The target is an RHS repeat domain-containing protein from Chitinimonas sp. DQS-5.

Target sequence: MVNGKTITFGYDPLGQRVSKTSDGKTTRFAYDSEGHLIGEYDADGKARQEIVWLGDLPVALFTYEAGKLKDSFAIHTDHLGTPRELTRQGNTVVWRWEGEPFGNSLPNEDVDGDGQKVSFNLRFPGQYHDSETGRFYNYFRDYNPATGRYVQSDPIGLAGGG

Starting minibinder: MIEELIERAREDLDDERLEIAEEVLEEVEESVDDRKKLQKILERIERYYRRDEKFYKYLLQLLVEFIFAVKKEREERRERRRRRR

Folding the sequences together gives this model.
Amino acid sequence: MVNGKTITFGYDPLGQRVSKTSDGKTTRFAYDSEGHLIGEYDADGKARQEIVWLGDLPVALFTYEAGKLKDSFAIHTDHLGTPRELTRQGNTVVWRWEGEPFGNSLPNEDVDGDGQKVSFNLRFPGQYHDSETGRFYNYFRDYNPATGRYVQSDPIGLAGGG
Amino acid sequence: MIEELIERAREDLDDERLEIAEEVLEEVEESVDDRKKLQKILERIERYYRRDEKFYKYLLQLLVEFIFAVKKEREERRERRRRRR
Repeated sequence: MVNGKTITFGYDPLGQRVSKTSDGKTTRFAYDSEGHLIGEYDADGKARQEIVWLGDLPVALFTYEAGKLKDSFAIHTDHLGTPRELTRQGNTVVWRWEGEPFGNSLPNEDVDGDGQKVSFNLRFPGQYHDSETGRFYNYFRDYNPATGRYVQSDPIGLAGGG
Repeated sequence: MIEELIERAREDLDDERLEIAEEVLEEVEESVDDRKKLQKILERIERYYRRDEKFYKYLLQLLVEFIFAVKKEREERRERRRRRR
């Protein structure tokens, strides 16, 4: 298929997804010792996004541009731990997802209308949305919300969480 | 950097909530390198202020901004050391 798009996935020896490559663009994934997705990186290992966890709840997103820290957002979840809103400085909502378990709804990535989209791919607990395919990857297959364990949170939010 | 966050909170919050926000930010600043203490602060904030959802979201955003400022300062310091010659 000339100029066709392909998507491939890389897995570690334990079966956890550590990369995807789509249209020549590679994303690398990192996880903490408890199986939480803590970051997305480019092919050279430079950060694109990092996520801070409080137990099984994602609480902060940090974005990077060309490997340099760019923006931060608080993550607000519903009672199930599903991210529903992201806010920036001034407590302005910039990302919102109102999806349901069986729906195909996409998030509003520019809620404040400033033309700057915020990309965030976590959905229900343990679920990652692949925008290239519209499918979900379950990075935490045996998630148990009743036994929540906290990432050793680095208050500086350094990659690796632990 | 914490002073800028407190000044903005003074504009956004009533006196009662401002006092709480100031106390929390100072506590976080004192605990910035102690993961267990920070975890306890975040757990307490969630437990006590979960019903006050608007205020809880405000507090969480302030904490995230503080962490961002520390990360940015450390990134910039690292870059200055690499350029020192």

Every structure and binding effect described here is a computed prediction, not a measurement.

The starting design serves as the reference until a variant beats it. The first variant puts glutamate in place of Gln61, which hydrogen-bonds to the target's Thr87 and Ala74 backbone, and phenylalanine in place of Glu75, which touches the target's Lys68 and Leu69. Predicted affinity falls sharply. No reliable binding pose emerges. Glutamate cannot donate hydrogen bonds as glutamine does, which may matter, though either mutation could be responsible.

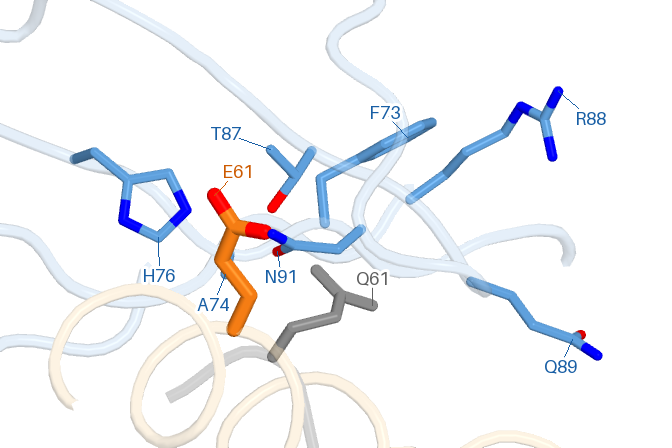
Glutamate in place of Gln61, overlaid on the reference pose near the target's Ala74 and Thr87, with the old side chain gray, the new one orange and target residues blue. Each close-up shows one of several predicted models, with close polar atoms joined by dashes; some don't hold up in repeat predictions, and the text doesn't count them.

Next come methionine in place of Gln39, valine in place of Leu42 and serine in place of Glu65. The first two originally rest against the target's Leu54, the third against its Gln89. This variant is expected to be a much weaker binder. Val42 still reaches Leu54, but Met39 only grazes the target's Gly55 and Ser65 hardly meets Gln89, suggesting looser packing at both patches.

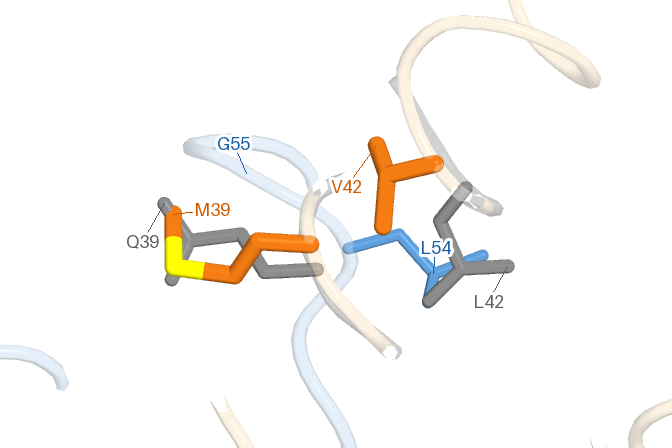
Methionine in place of Gln39 and valine in place of Leu42, by the target's Leu54 and Gly55, with the old binder superimposed on the new pose.

Another variant has leucine in place of Asp33, a loop residue without lasting target contact, asparagine in place of Gln39, beside the target's Leu54, and valine in place of the hydrogen-bonding Gln61. The calculation strongly disfavors it. The binder shifts, Leu33 makes no stable contact, and Asn39 and Val61 merely brush the target. Valine's side chain cannot hydrogen-bond to the target's Thr87, a plausible part of the loss.

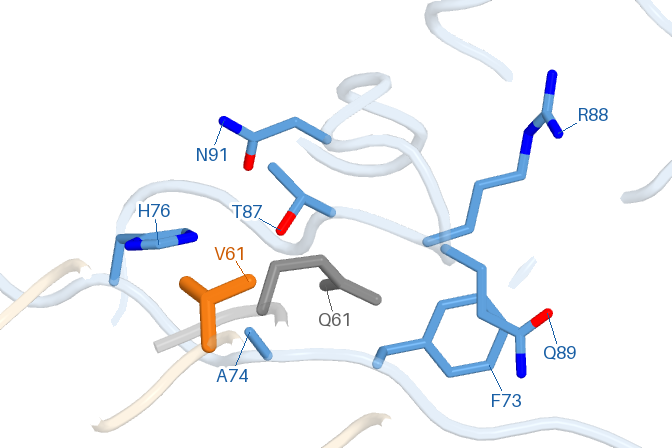
Valine in place of Gln61, with the target's Ala74, His76, Thr87 and Asn91.

Phenylalanine in place of Val64 is paired with threonine in place of Lys71. The valine nestles among the target's Ala60, Phe62, Ser72, Phe73 and Ala74, while the lysine forms a salt bridge with the target's Glu50. The modelled interface deteriorates badly. The binder has no dependable placement, perhaps because the ring crowds a shallow site while threonine gives up the charge pair.

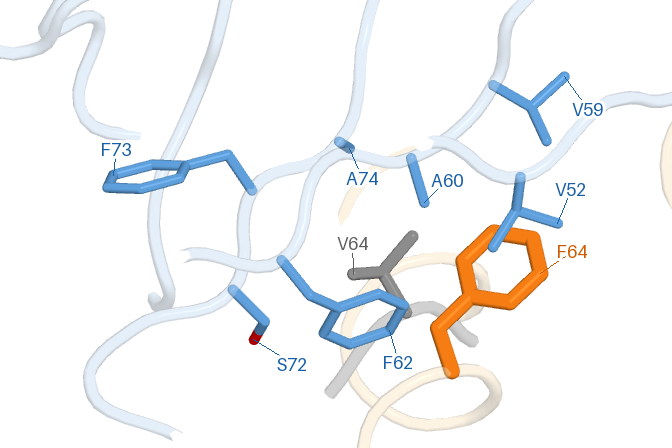
Phenylalanine in place of Val64, among the target's Ala60, Phe62, Phe73 and Ala74.

Isoleucine in place of Val64 adds just one carbon at the same site, and comes with valine in place of Glu65, which lies against the target's Gln89. Predicted affinity drops steeply. Val65 keeps that contact, but Ile64 packs only against the target's Ala60 and Ala74. The binder moves, and its Lys57 loses a salt bridge to the target's Glu85. Even a little extra bulk may keep the helix from seating.

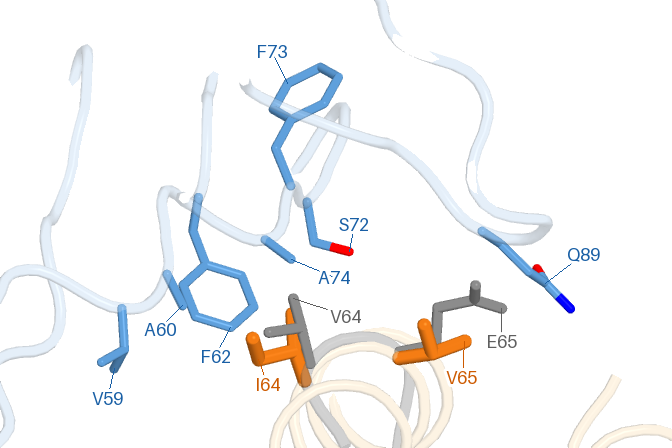
Isoleucine in place of Val64 and valine in place of Glu65, near the target's Ala60, Ala74 and Gln89.

Histidine in place of the closely packed Val64 is combined with lysine in place of both Glu65, by the target's Gln89, and Glu79, which pairs with the target's Lys68. The result is heavily disfavored by the calculation. It yields no trustworthy pose. A polar ring probably fits the valine's site poorly, and Lys79 could turn an attraction into a repulsion.

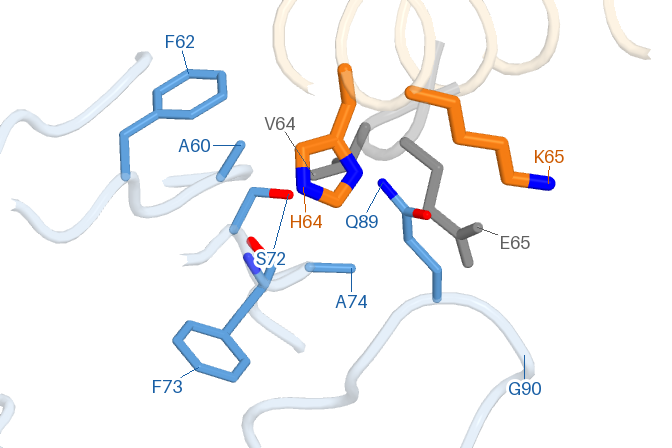
Histidine in place of Val64 and lysine in place of Glu65, near the target's Phe62, Ala74 and Gln89.

The following variant carries isoleucine in place of Asp34, aspartate in place of Leu60 and aspartate in place of Glu79. Asp34 has no regular partner, Leu60 leans on the target's Ala74 and His76, and Glu79 bridges to its Lys68. A far weaker binder is expected. The complex cannot be modelled with confidence. Burying a charge where leucine sat is a likely cost, though not one tested alone.

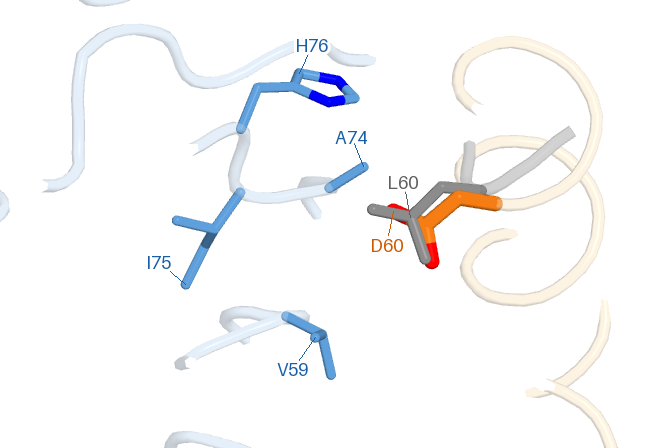
Aspartate in place of Leu60, beside the target's Ala74 and His76.

Leucine in place of Val64, over the target's Ala60 and Ala74, accompanies aspartate in place of Glu75, which hydrogen-bonds to the backbone of the target's Leu69. Predicted affinity falls a long way. The pose is uncertain, although both mutations preserve chemical character. Size may be the issue, since every larger residue tried at binder position 64 has fared poorly, always alongside other mutations.

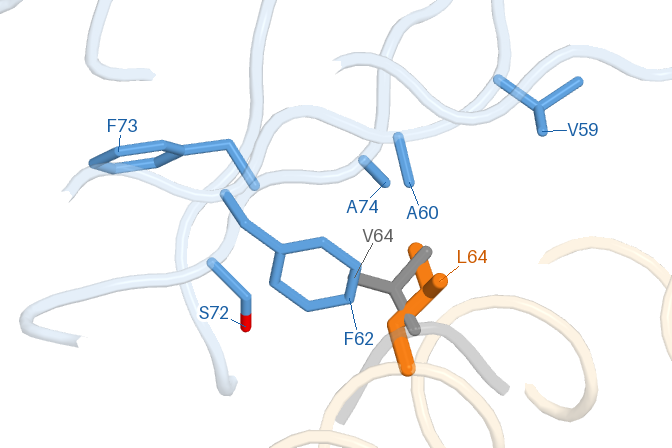
Leucine in place of Val64, with the target's Ala60, Phe62 and Ala74.

Tyrosine in place of Leu60 alters the residue against the target's Ala74 and His76, and methionine in place of Phe68 alters one that spans the target's Phe62 and its strand from Leu69 to Ser72. The modelled interface deteriorates severely. No convincing arrangement is found. Tyrosine may be too large, and flexible methionine may not reproduce the broad, flat contact of a ring.

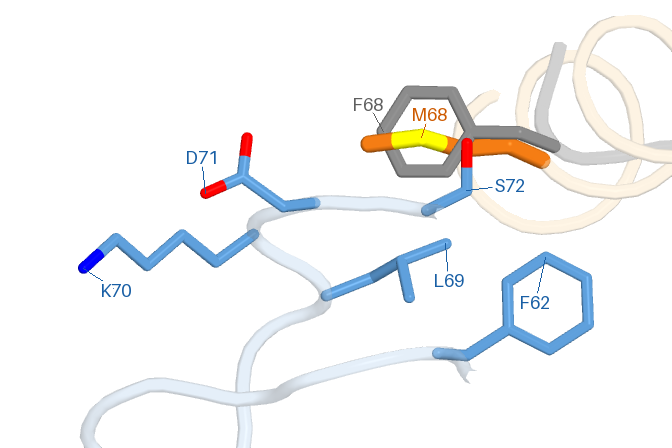
Methionine in place of Phe68, by the target's Phe62 and Leu69 through Ser72.

Now threonine in place of Gln61, the partner of the target's Ala74 and Thr87, joins glutamine in place of Arg85, which has no persistent contact at the binder's tip. The calculation favors this variant, and it becomes the reference. Thr61 keeps a hydrogen bond to Thr87 and packs against it and the target's Arg88, while Gln85 stays free. Threonine is about valine's size but has a hydroxyl, so a compact, neutral hydrogen-bonding group seems to suit this spot, though the mutations are not tested separately.

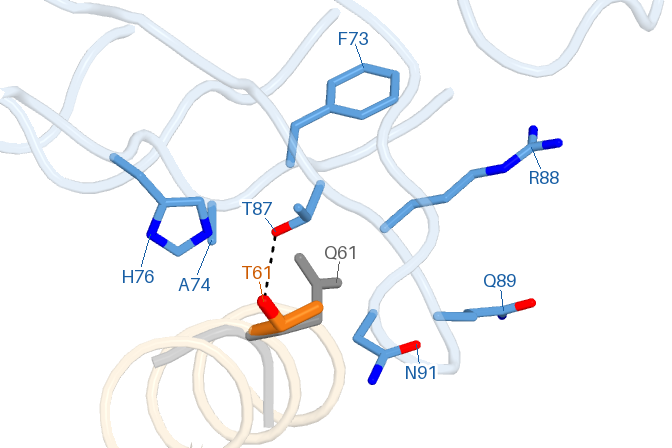
Threonine in place of Gln61, near the target's Thr87 and Arg88.

On that background come histidine in place of Leu42, leucine in place of Ile67 and isoleucine in place of Glu75. The old residues touch the target at Leu54, at Phe62, and at Lys68 and Leu69, respectively. Predicted affinity rises, and all three mutations pass into the new reference. His42 reaches the target's Val59 as well as Leu54, Leu67 only skims Phe62, and Ile75 rests on Leu69. The binder's Arg35 gains a hydrogen bond to the target's Trp53 backbone, and its Leu38 and Gln39 settle against Leu54. Better coverage of these nonpolar side chains may outweigh some packing lost around binder positions 60 to 64, but no single mutation can be credited.

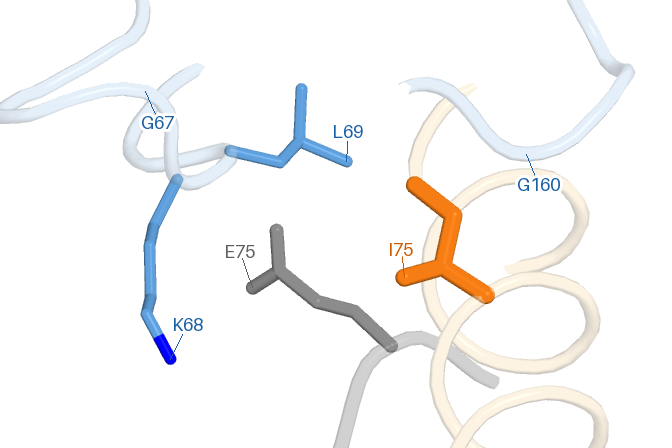
Isoleucine in place of Glu75, beside the target's Lys68 and Leu69.

The next variant has histidine in place of Gln39, alanine in place of Arg50 and isoleucine in place of Tyr58. In the reference, these positions meet the target's Leu54, Thr77 backbone and Gly90, in that order. It is expected to be a weaker binder. His39 trades Leu54 for the target's Gly55 and a hydrogen bond to its Glu34, while Ala50 and Ile58 lose touch. The new bond apparently does not repay those losses.

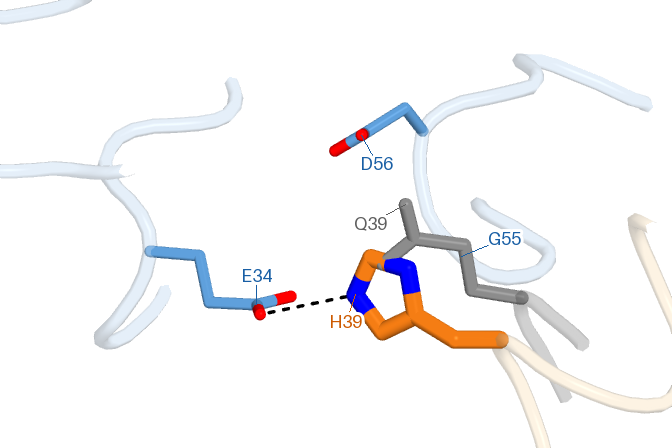
Histidine in place of Gln39, near the target's Glu34 and Gly55, with the old binder superimposed on the new pose.

Tyrosine in place of Gln39, again at the target's Leu54, is tried with arginine in place of Glu65, which now hydrogen-bonds to the target's Gln89 backbone. Predicted affinity plunges. Tyr39 lies on the target's Gly55, Arg65 finds no stable partner, and in the shifted pose the binder's Arg50 and Thr61 lose hydrogen bonds to the target's backbone. Both original residues may help hold the binder in register.

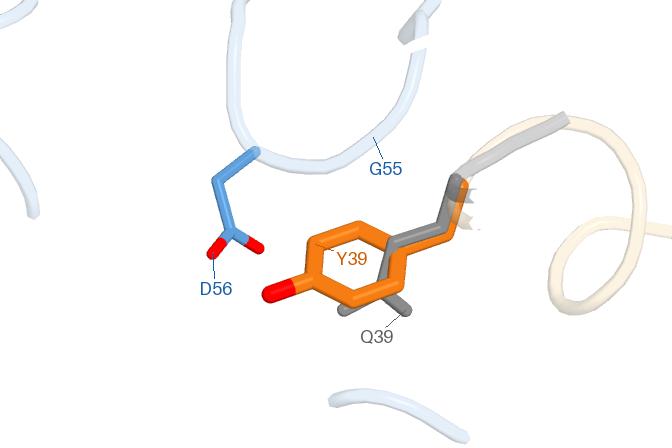
Tyrosine in place of Gln39, by the target's Gly55 and Asp56, with the old binder overlaid on the new pose.

Glutamine in place of Lys54 is combined with leucine in place of Phe68 and phenylalanine in place of Ile75. The lysine makes a backbone hydrogen bond with the target's Asn91, while the other two flank the target's Leu69. The calculation disfavors this by a wide margin. No reliable pose results. As with methionine earlier, losing the ring at binder position 68 is a reasonable suspect, though not an isolated one.

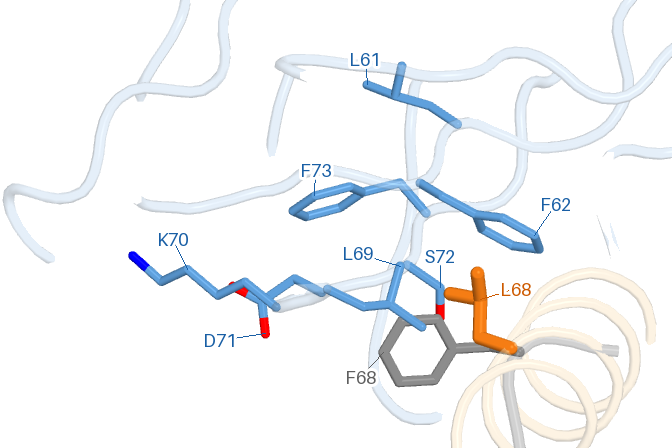
Leucine in place of Phe68, overlaid on the reference pose near the target's Phe62 and Leu69 through Ser72.

Arginine in place of Lys54 and lysine in place of Tyr58 change the residues facing the target's Asn91 and Gly90. The modelled interface deteriorates greatly. Neither new residue holds a contact, and the binder moves so that its Arg35 and Leu38 meet the target's Pro155, with its Asp33 close to the like-charged target Asp154. Losing tyrosine's flat face against glycine may contribute, but the contacts do not explain so large a move.

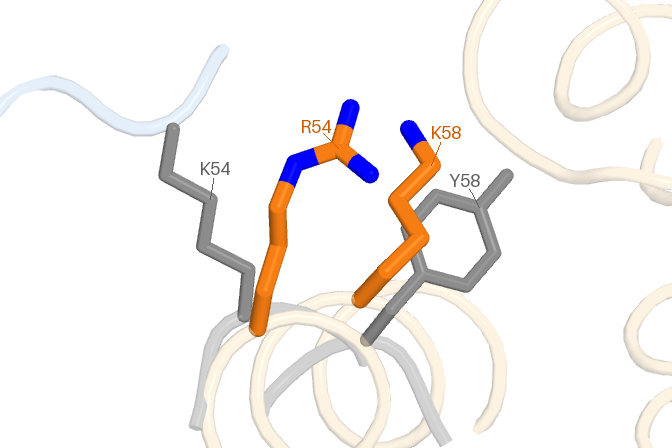
Lysine in place of Tyr58 and arginine in place of Lys54, with the old binder superimposed on the new pose and no target residue close enough to draw.

Histidine in place of Val32 and tyrosine in place of Arg74, neither a regular contact, accompany tyrosine in place of Thr61, which hydrogen-bonds to the target's Thr87 and Gly90 backbone. Predicted affinity falls. His32 stays free, Tyr74 grazes the target's Gly157, and Tyr61 packs against the target's Gln89 and Gly90 without either hydrogen bond. The long ring probably carries its hydroxyl past the spot that threonine reaches.

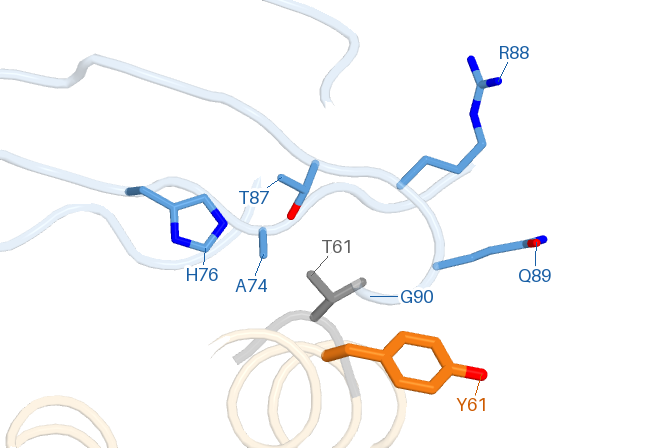
Tyrosine in place of Thr61, near the target's Thr87, Gln89 and Gly90.

The best design overall is the last reference, which carries His42, Thr61, Leu67, Ile75 and Gln85. It has a confidently modelled interface and is expected to be a much stronger binder than the starting design.

Final sequence: MIEELIERAREDLDDERLEIAEEVLEEVEESVDDRKKLQKIHERIERYYRRDEKFYKYLLTLLVEFLFAVKKERIERRERRRRRQ

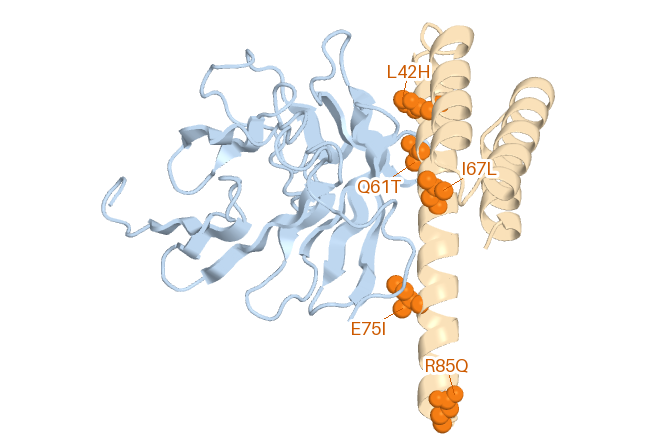
The final complex, with the target pale blue, the binder pale orange and side chains that differ from the start as orange spheres.

Against this target, the predictions favor a helix lying closely across the strands, with the caution that every variant changes several residues. Its core wants a small nonpolar valine at binder position 64, over the target's Ala60 and Ala74, an aromatic ring at 68 on the target's Phe62, and leucine at 60 against the target's His76. Position 61 does best with a compact, neutral side chain that hydrogen-bonds to the target's Thr87.

Around that core, the calculation favors keeping the binder's Lys57 and Lys71 opposite the target's Glu85 and Glu50, and its Tyr58 and Glu65 by the target's Gly90 and Gln89. The preferred combination also has Ile75 on the target's Leu69, and Gln39 and His42 from a neighboring helix covering the target's Leu54. The predictions argue against extra bulk at binder position 64, negative charge at 60 or 61, removing the ring at 68, and swaps at 39 that give up the target's Leu54.